User: The target is a PH domain-containing protein from leotiomyceta.

Target sequence: MFYNALIRTHHITSRKKVSALKRAADIHNCFVLLRSGGCPGIMYVEAKDQDAVESWVTVVRKLRYKDFQLATRPGPLHDENQTELRGQKQVPQTKMRDTRAGLSEVETVKEFGSLMEQRGVWKWWRKGMGYVG

Starting nanobody, numbered sequentially along the chain: EVQLVESGGGLVKPGGSLRLSCAASGFTDRILYDAWFRQAPGKEREFVSKIYITGSIEYADSVKGRFTISRDNAKNSLYLQMNSLRAEDTAVYYCARLVLRGYKKAYIWGQGTLVTVSS

The two are predicted to dock like this:
């Protein structure tokens, strides 16, 4: 069982803060994706343990980003690509989840969305971001 | 081990059409989008079109309405349908894939396929 959370901020531009988040991702064994350099700032965190996700989110809170919102609280990850496999045929592509810890950055919301789709959390992510009604 | 191979280039008259193909193999990287770029002699490589994993598409202004990007996931292939070709479309066309390697973005490039639009 995997767990994830979604955070929005105004911006993610401080290299000192991003370095702290990167260290926290390594310490807590979390996969982290940031949309940095633009508005809004977006953070996605994923881990095998809910405590790992919660610990990483706690680090974000202590860094006091402007307009911090926990858009989706730490909770169970539901892989939408595997849940839909009964009506679909894309089994080999979703058979092995990339579990590598670390922090990555993308510059645009569209790039962020591509990774959310690949990780099977596209609908969850759009709901958390408020892009769907 | 990651490889992109373009095909479908050639000589065509103004107003004609060509369909470029790009076959991808050996990919396990985190993919942001697939794209076409082109480079005319003596000019810098320029963006033509991209398609995100989500299906979102962007075109350069100079090709909107004439070019169509598409992707066939089952064949792991990217296409560029080029209609109403003009002399200024003459260039080497490159297939590209933007990926995340660790925490950095990187392009993977094909070898290019030549398109010549001439009377």
């Amino acid at each position: 069982m995997f767990y994830n959370a979604l955070i929005r901020t105004h911006h993610i531009t401080s290299r000192k803060k991003v370095s702290a988040l990167k260290r926290a991702a390594d310490i807590h064994n979390c996969f982290v994706l940031l949309r940095s350099g633009g508005c809004p700032g977006i953070m996605y965190v994923e881990a095998k343990d809910q405590d790992a996700v919660e610990s990483w989110v706690t680090v974000v809170r202590k860094l006091r980003y402007k307009d911090f919102q926990l858009a989706t609280r730490p909770g169970p990850l539901h892989d939408e690509n595997q849940t839909e496999l009964r009506g679909q045929k894309q089994v080999p592509q979703t058979k092995m989840r990339d579990t590598r810890a670390g922090l990555s950055e993308v510059e645009t919301v569209k790039e962020f969305g591509s990774l959310m789709e690949q990780r099977g959390v596209w609908k969850w992510w759009r709901k958390g971001m408020g892009y769907v009604g | 081990e990651v490889q992109l191979v373009e095909s479908g280039g050639g000589l065509v008259k103004p107003g004609g059409s060509l369909r470029l193909s790009c076959a991808a193999s050996g990919f396990t990287d985190r993919i942001l989008y697939d794209a076409w770029f082109r480079q005319a002699p003596g000019k810098e490589r320029e963006f033509v079109s991209k398609i995100y994993i989500t299906g979102s598409i962007e075109y350069a202004d100079s090709v909107k309405g004439r070019f169509t990007i598409s992707r066939d996931n089952a064949k792991n292939s990217l296409y560029l349908q080029m209609n109403s070709l003009r002399a200024e479309d003459t260039a080497v066309y490159y297939c590209a894939r933007l990926v995340l390697r660790g925490y950095k973005k990187a392009y993977i490039w094909g070898q290019g396929t030549l398109v010549t639009v001439s009377s």

Expert: All structures and outcomes here are model predictions, so experiments might show something different.

User: What does I53V do in the binder's CDR2?

Expert: I53 rests against target S114 and E117, with a backbone hydrogen bond to S114. Predicted affinity rises, and I53V becomes the baseline. Valine keeps those contacts, so they don't readily explain the gain; the smaller branched side chain may simply fit this helix more comfortably.

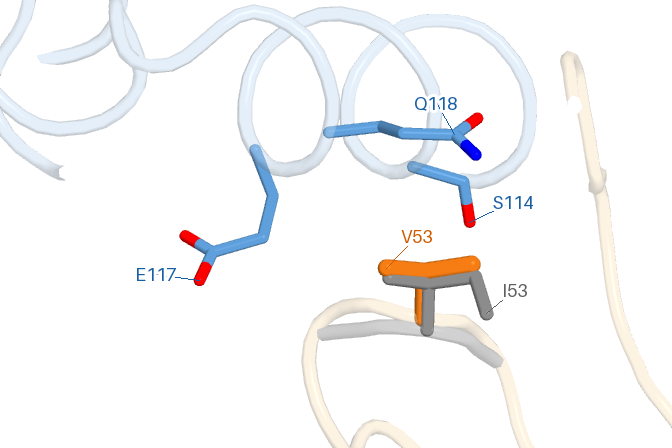
I53V beside target S114, E117 and Q118, with the old side chain gray, the new one orange and target residues blue. These views use one predicted model apiece and draw its polar contacts as dashes; the discussion ignores those that don't recur across predictions.

User: What about I31Q/Y103L?

Expert: In CDR1, I31 makes a backbone hydrogen bond to target Q118, while Y103 in CDR3 lies against target G102. This candidate scores far below the baseline. No reliable pose emerges, and neither substitution can be blamed individually.

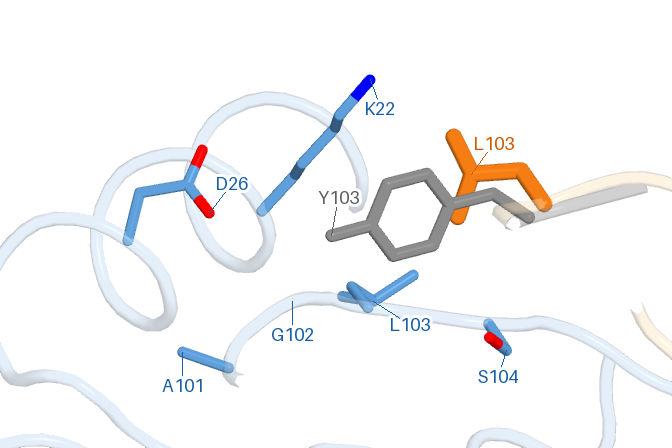
Y103L near target K22, G102, L103 and S104.

User: And L100I/Y103G, both in CDR3?

Expert: L100 touches target S104 and L115, and Y103 touches target G102. Predicted binding is greatly reduced, with the binder's placement uncertain. Altered branching at 100, loss of the ring at 103, or both could loosen the loop's fit.

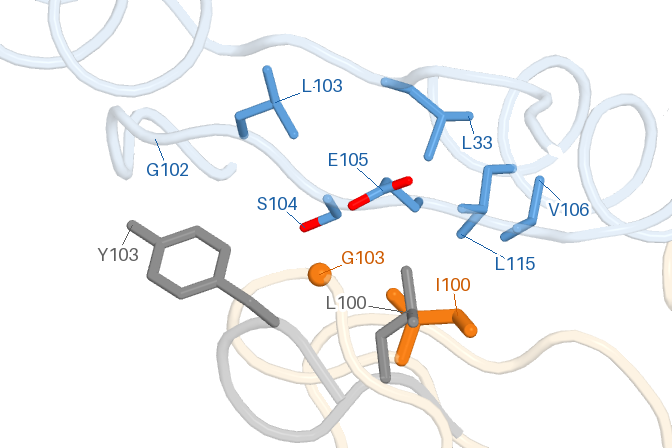
L100I/Y103G laid onto the baseline pose, near target G102, S104, V106 and L115.

User: How does S56R/Y103V fare?

Expert: S56 in CDR2 sits against target K110, and Y103 against target G102. The pair underperforms badly in silico, leaving no dependable contacts to inspect. Arginine might repel the lysine, and valine cannot supply tyrosine's broad surface.

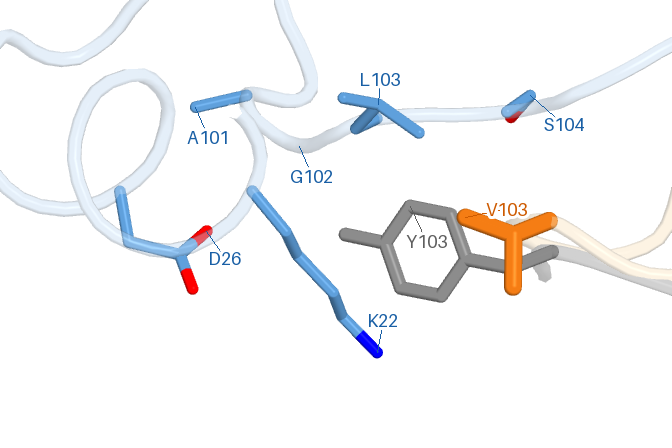
Y103V overlaid on the baseline pose, near target K22, G102 and L103.

User: What happens with D29S/Y103G?

Expert: D29 in CDR1 forms a salt bridge with target R100 but also lies near the negative target D98. Y103 leans on target G102. Predicted affinity falls sharply. The pose is unresolved, and this pair cannot separate losing the charge from losing the ring.

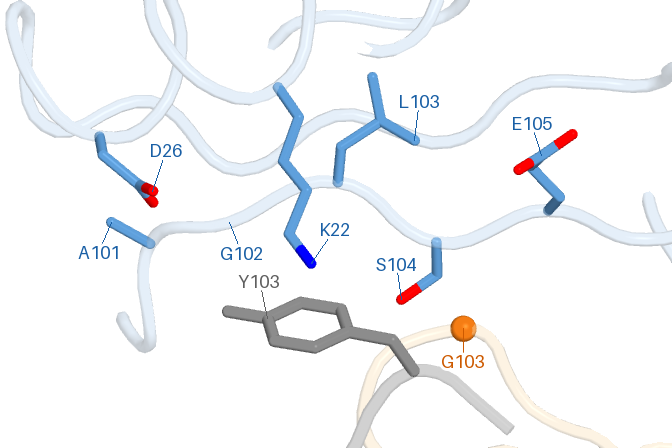
Y103G placed on the baseline pose, near target G102, L103, S104 and E105.

User: How about S56R/E58Q?

Expert: Both CDR2 residues meet target K110, S56 by packing and E58 through a salt bridge. The candidate scores far below the baseline and has no trustworthy pose. Removing a negative charge while adding a positive one plausibly makes this patch inhospitable to lysine.

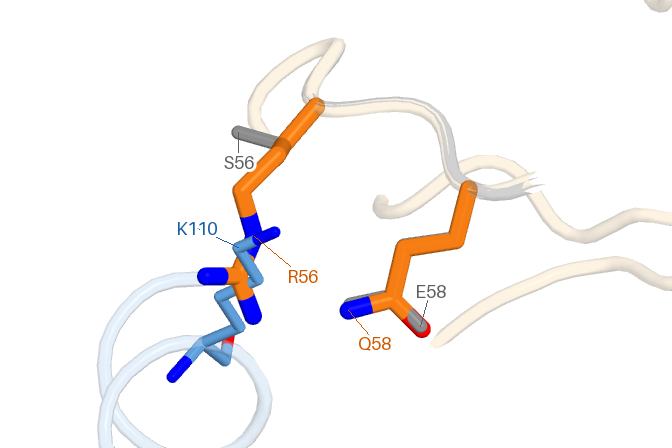
S56R/E58Q laid onto the baseline pose beside target K110.

User: What does Y103G do alone?

Expert: It removes the ring lying against target G102. Predicted binding is strongly reduced, and the binder cannot be placed reliably. This baseline appears to depend on the tyrosine, perhaps for packing or because glycine leaves CDR3 too flexible.

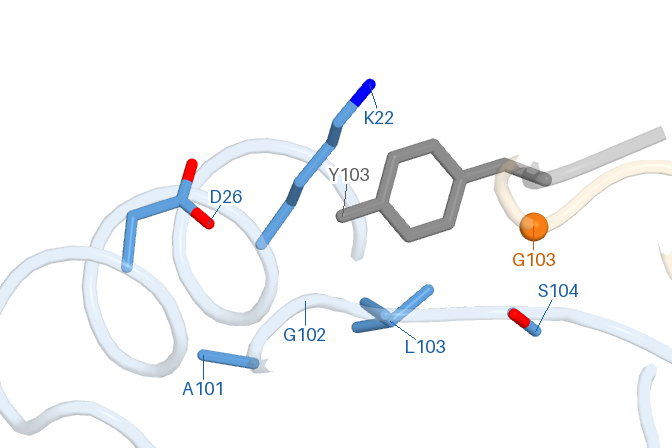
Y103G overlaid on the baseline pose, near target K22, D26, G102 and L103.

User: And R30T, in CDR1?

Expert: R30 lies against target F31, forms a salt bridge with D98 and has a backbone hydrogen bond to Q118, though the target's positive R100 and R119 are close. Predicted affinity falls steeply. No clear pose remains, but short, neutral threonine probably cannot replace arginine's reach and charge.

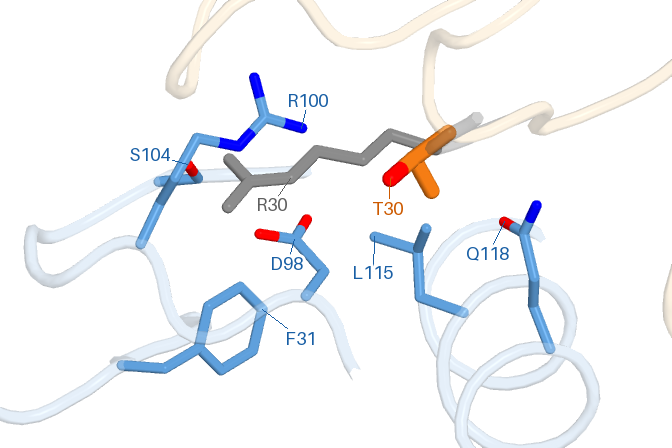
R30T placed on the baseline pose, near target F31, D98, R100 and Q118.

User: What about R30S/Y52L?

Expert: R30 engages target F31, D98 and Q118, while Y52 in CDR2 rests on target K110 and E111. This candidate underperforms heavily in silico, with its geometry uncertain. Given R30T, losing arginine may be enough, so the effect of Y52L stays unknown.

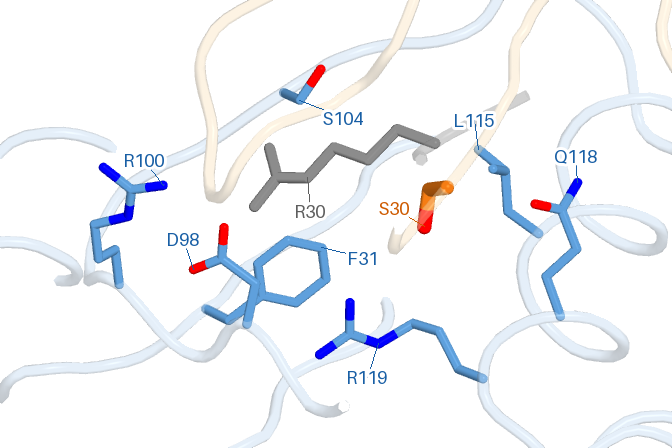
R30S near target F31, D98, R100 and Q118.

User: How does Y103H/K105D compare?

Expert: Y103 contacts target G102, and its CDR3 neighbor K105 forms salt bridges with target E107 and E111. Predicted binding is much reduced. The new contacts are unresolved, but aspartate would probably repel those glutamates, and histidine may contribute too.

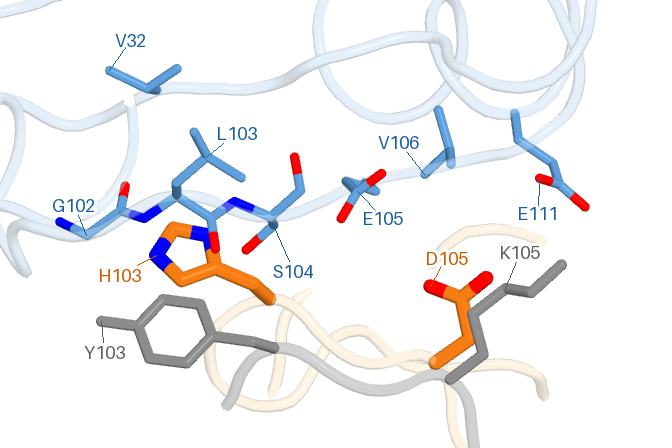
Y103H/K105D laid onto the baseline pose, near target G102, L103, E105 and E111.

User: And I31L/L100K?

Expert: I31 has its backbone hydrogen bond to target Q118, and L100 nestles against target S104 and L115. The pair scores far below the baseline, without a credible pose. Placing a charge against greasy L115 is a plausible cost, though this candidate doesn't isolate it.

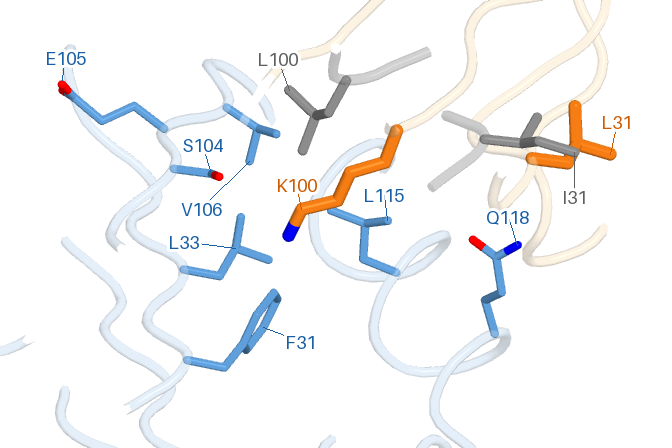
I31L/L100K overlaid on the baseline pose, near target F31, S104, L115 and Q118.

User: What happens with D29S/I31L?

Expert: D29 pairs with target R100 while sitting near the like-charged D98, and I31 has the backbone bond to target Q118. Predicted affinity rises sharply, so both substitutions join I53V in the baseline.

S29 hydrogen bonds to target D98 and R100 and also rests against D98. L31 keeps the backbone bond to target Q118, and binder T28 gains one to the same residue. Neutral serine likely relieves repulsion while serving both charged neighbors, though neither substitution is tested alone. Their earlier poor showings may reflect their partners, Y103G and L100K.

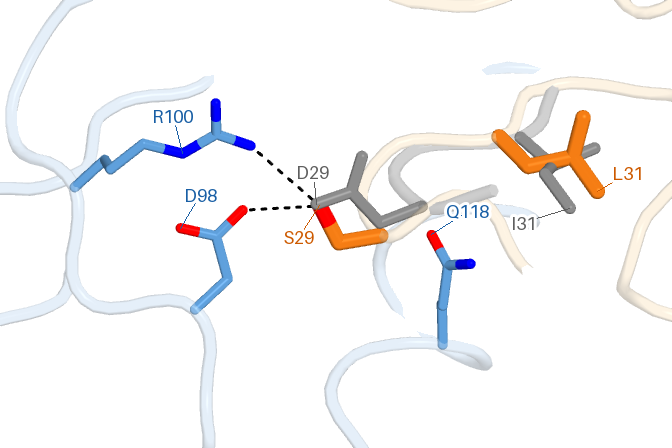
D29S/I31L beside target D98, R100 and Q118.

User: What about S56D/Y103G?

Expert: In this baseline, S56 only grazes target K110, and Y103 lies against target K22 and L103. Predicted binding is improved, and the baseline takes on both substitutions.

D56 still only grazes K110, while G103 brushes target L103, S104 and E105. Binder L100 loses its contact with target V106, and binder G102 loses a backbone hydrogen bond to target S104. These contacts don't explain the gain. Aspartate may attract K110 at a distance, and it or the revised CDR1 may offset a tyrosine loss that is very costly in the earlier baseline.

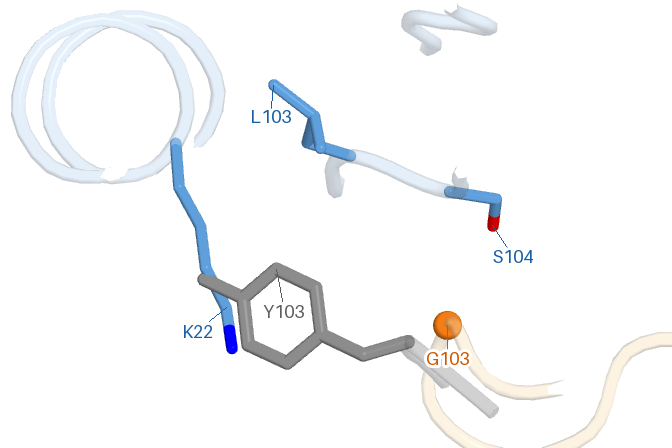
Y103G near target K22, L103 and S104.

User: How does Y52N fare?

Expert: Y52 lies across target K110 and E111. Predicted affinity falls a long way, and the placement becomes unreliable. Small, polar asparagine probably cannot cover the carbon stems of those side chains as a ring does.

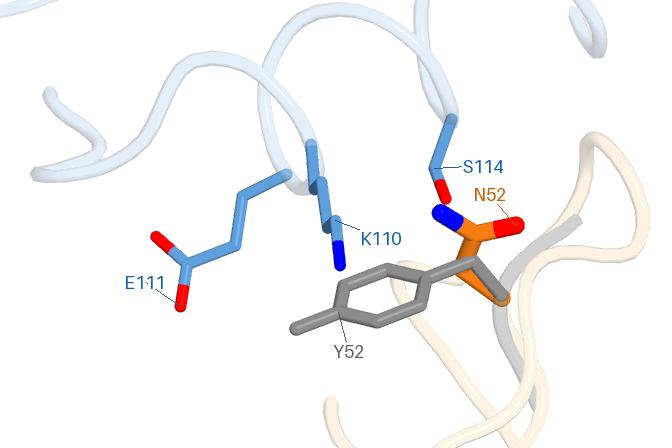
Y52N laid onto the baseline pose, near target K110, E111 and S114.

User: And R30E/T54L?

Expert: R30 retains its contacts with target F31, D98 and Q118, and here also hydrogen bonds to the backbone of target R100. T54 in CDR2 touches target G113. The candidate scores far below the baseline, with no settled pose. Glutamate may repel D98, and leucine may crowd the helix at G113, but their effects cannot be separated.

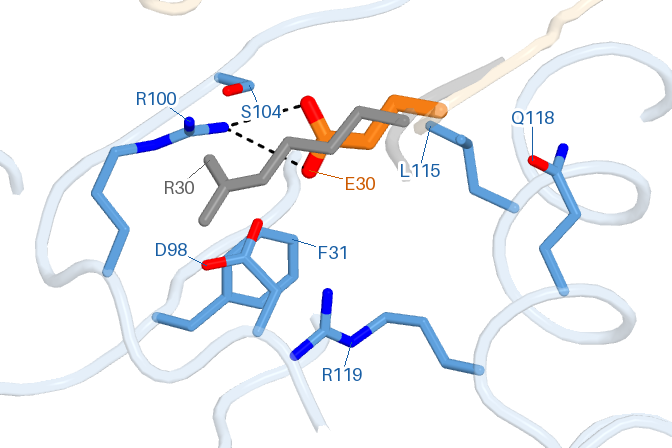
R30E near target F31, D98, R100 and R119.

User: Which candidate ranks highest overall?

Expert: The one carrying D29S/I31L/I53V/S56D/Y103G, which far outperforms the starting nanobody in silico and has a confidently predicted interface.

Its sequence: EVQLVESGGGLVKPGGSLRLSCAASGFTSRLLYDAWFRQAPGKEREFVSKIYVTGDIEYADSVKGRFTISRDNAKNSLYLQMNSLRAEDTAVYYCARLVLRGGKKAYIWGQGTLVTVSS

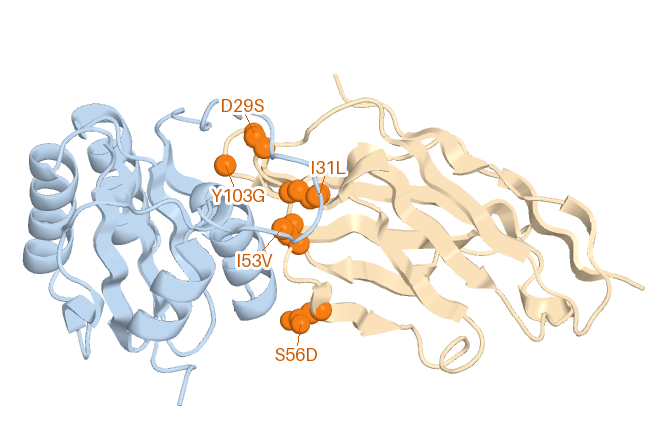
The whole final complex, with the target pale blue, the binder pale orange and side chains that differ from the start as orange spheres.

User: What does this target want from a binder?

Expert: In CDR1, the predictions favor a small, neutral hydrogen bonder at 29 beside target D98 and R100, together with leucine at 31. They favor arginine at 30, reaching target F31 and D98. Backbone hydrogen bonds tie this loop to target S114 and Q118.

Along the target's helix, they favor an aromatic ring at binder position 52 and compact valine at 53. Binder L32 and L100 supply hydrophobic contact around target L115. Charges are complementary, with binder E58 facing target K110 and binder K105 facing target E107 and E111, though their substitutions appear only in pairs.

The predictions argue against shortening R30 or Y52 and, less directly, against a charge at binder position 100 or like charges facing target K110, E107 and E111. Glycine at binder position 103 is favored only alongside S56D and the revised CDR1, so removing that ring is risky in other backgrounds.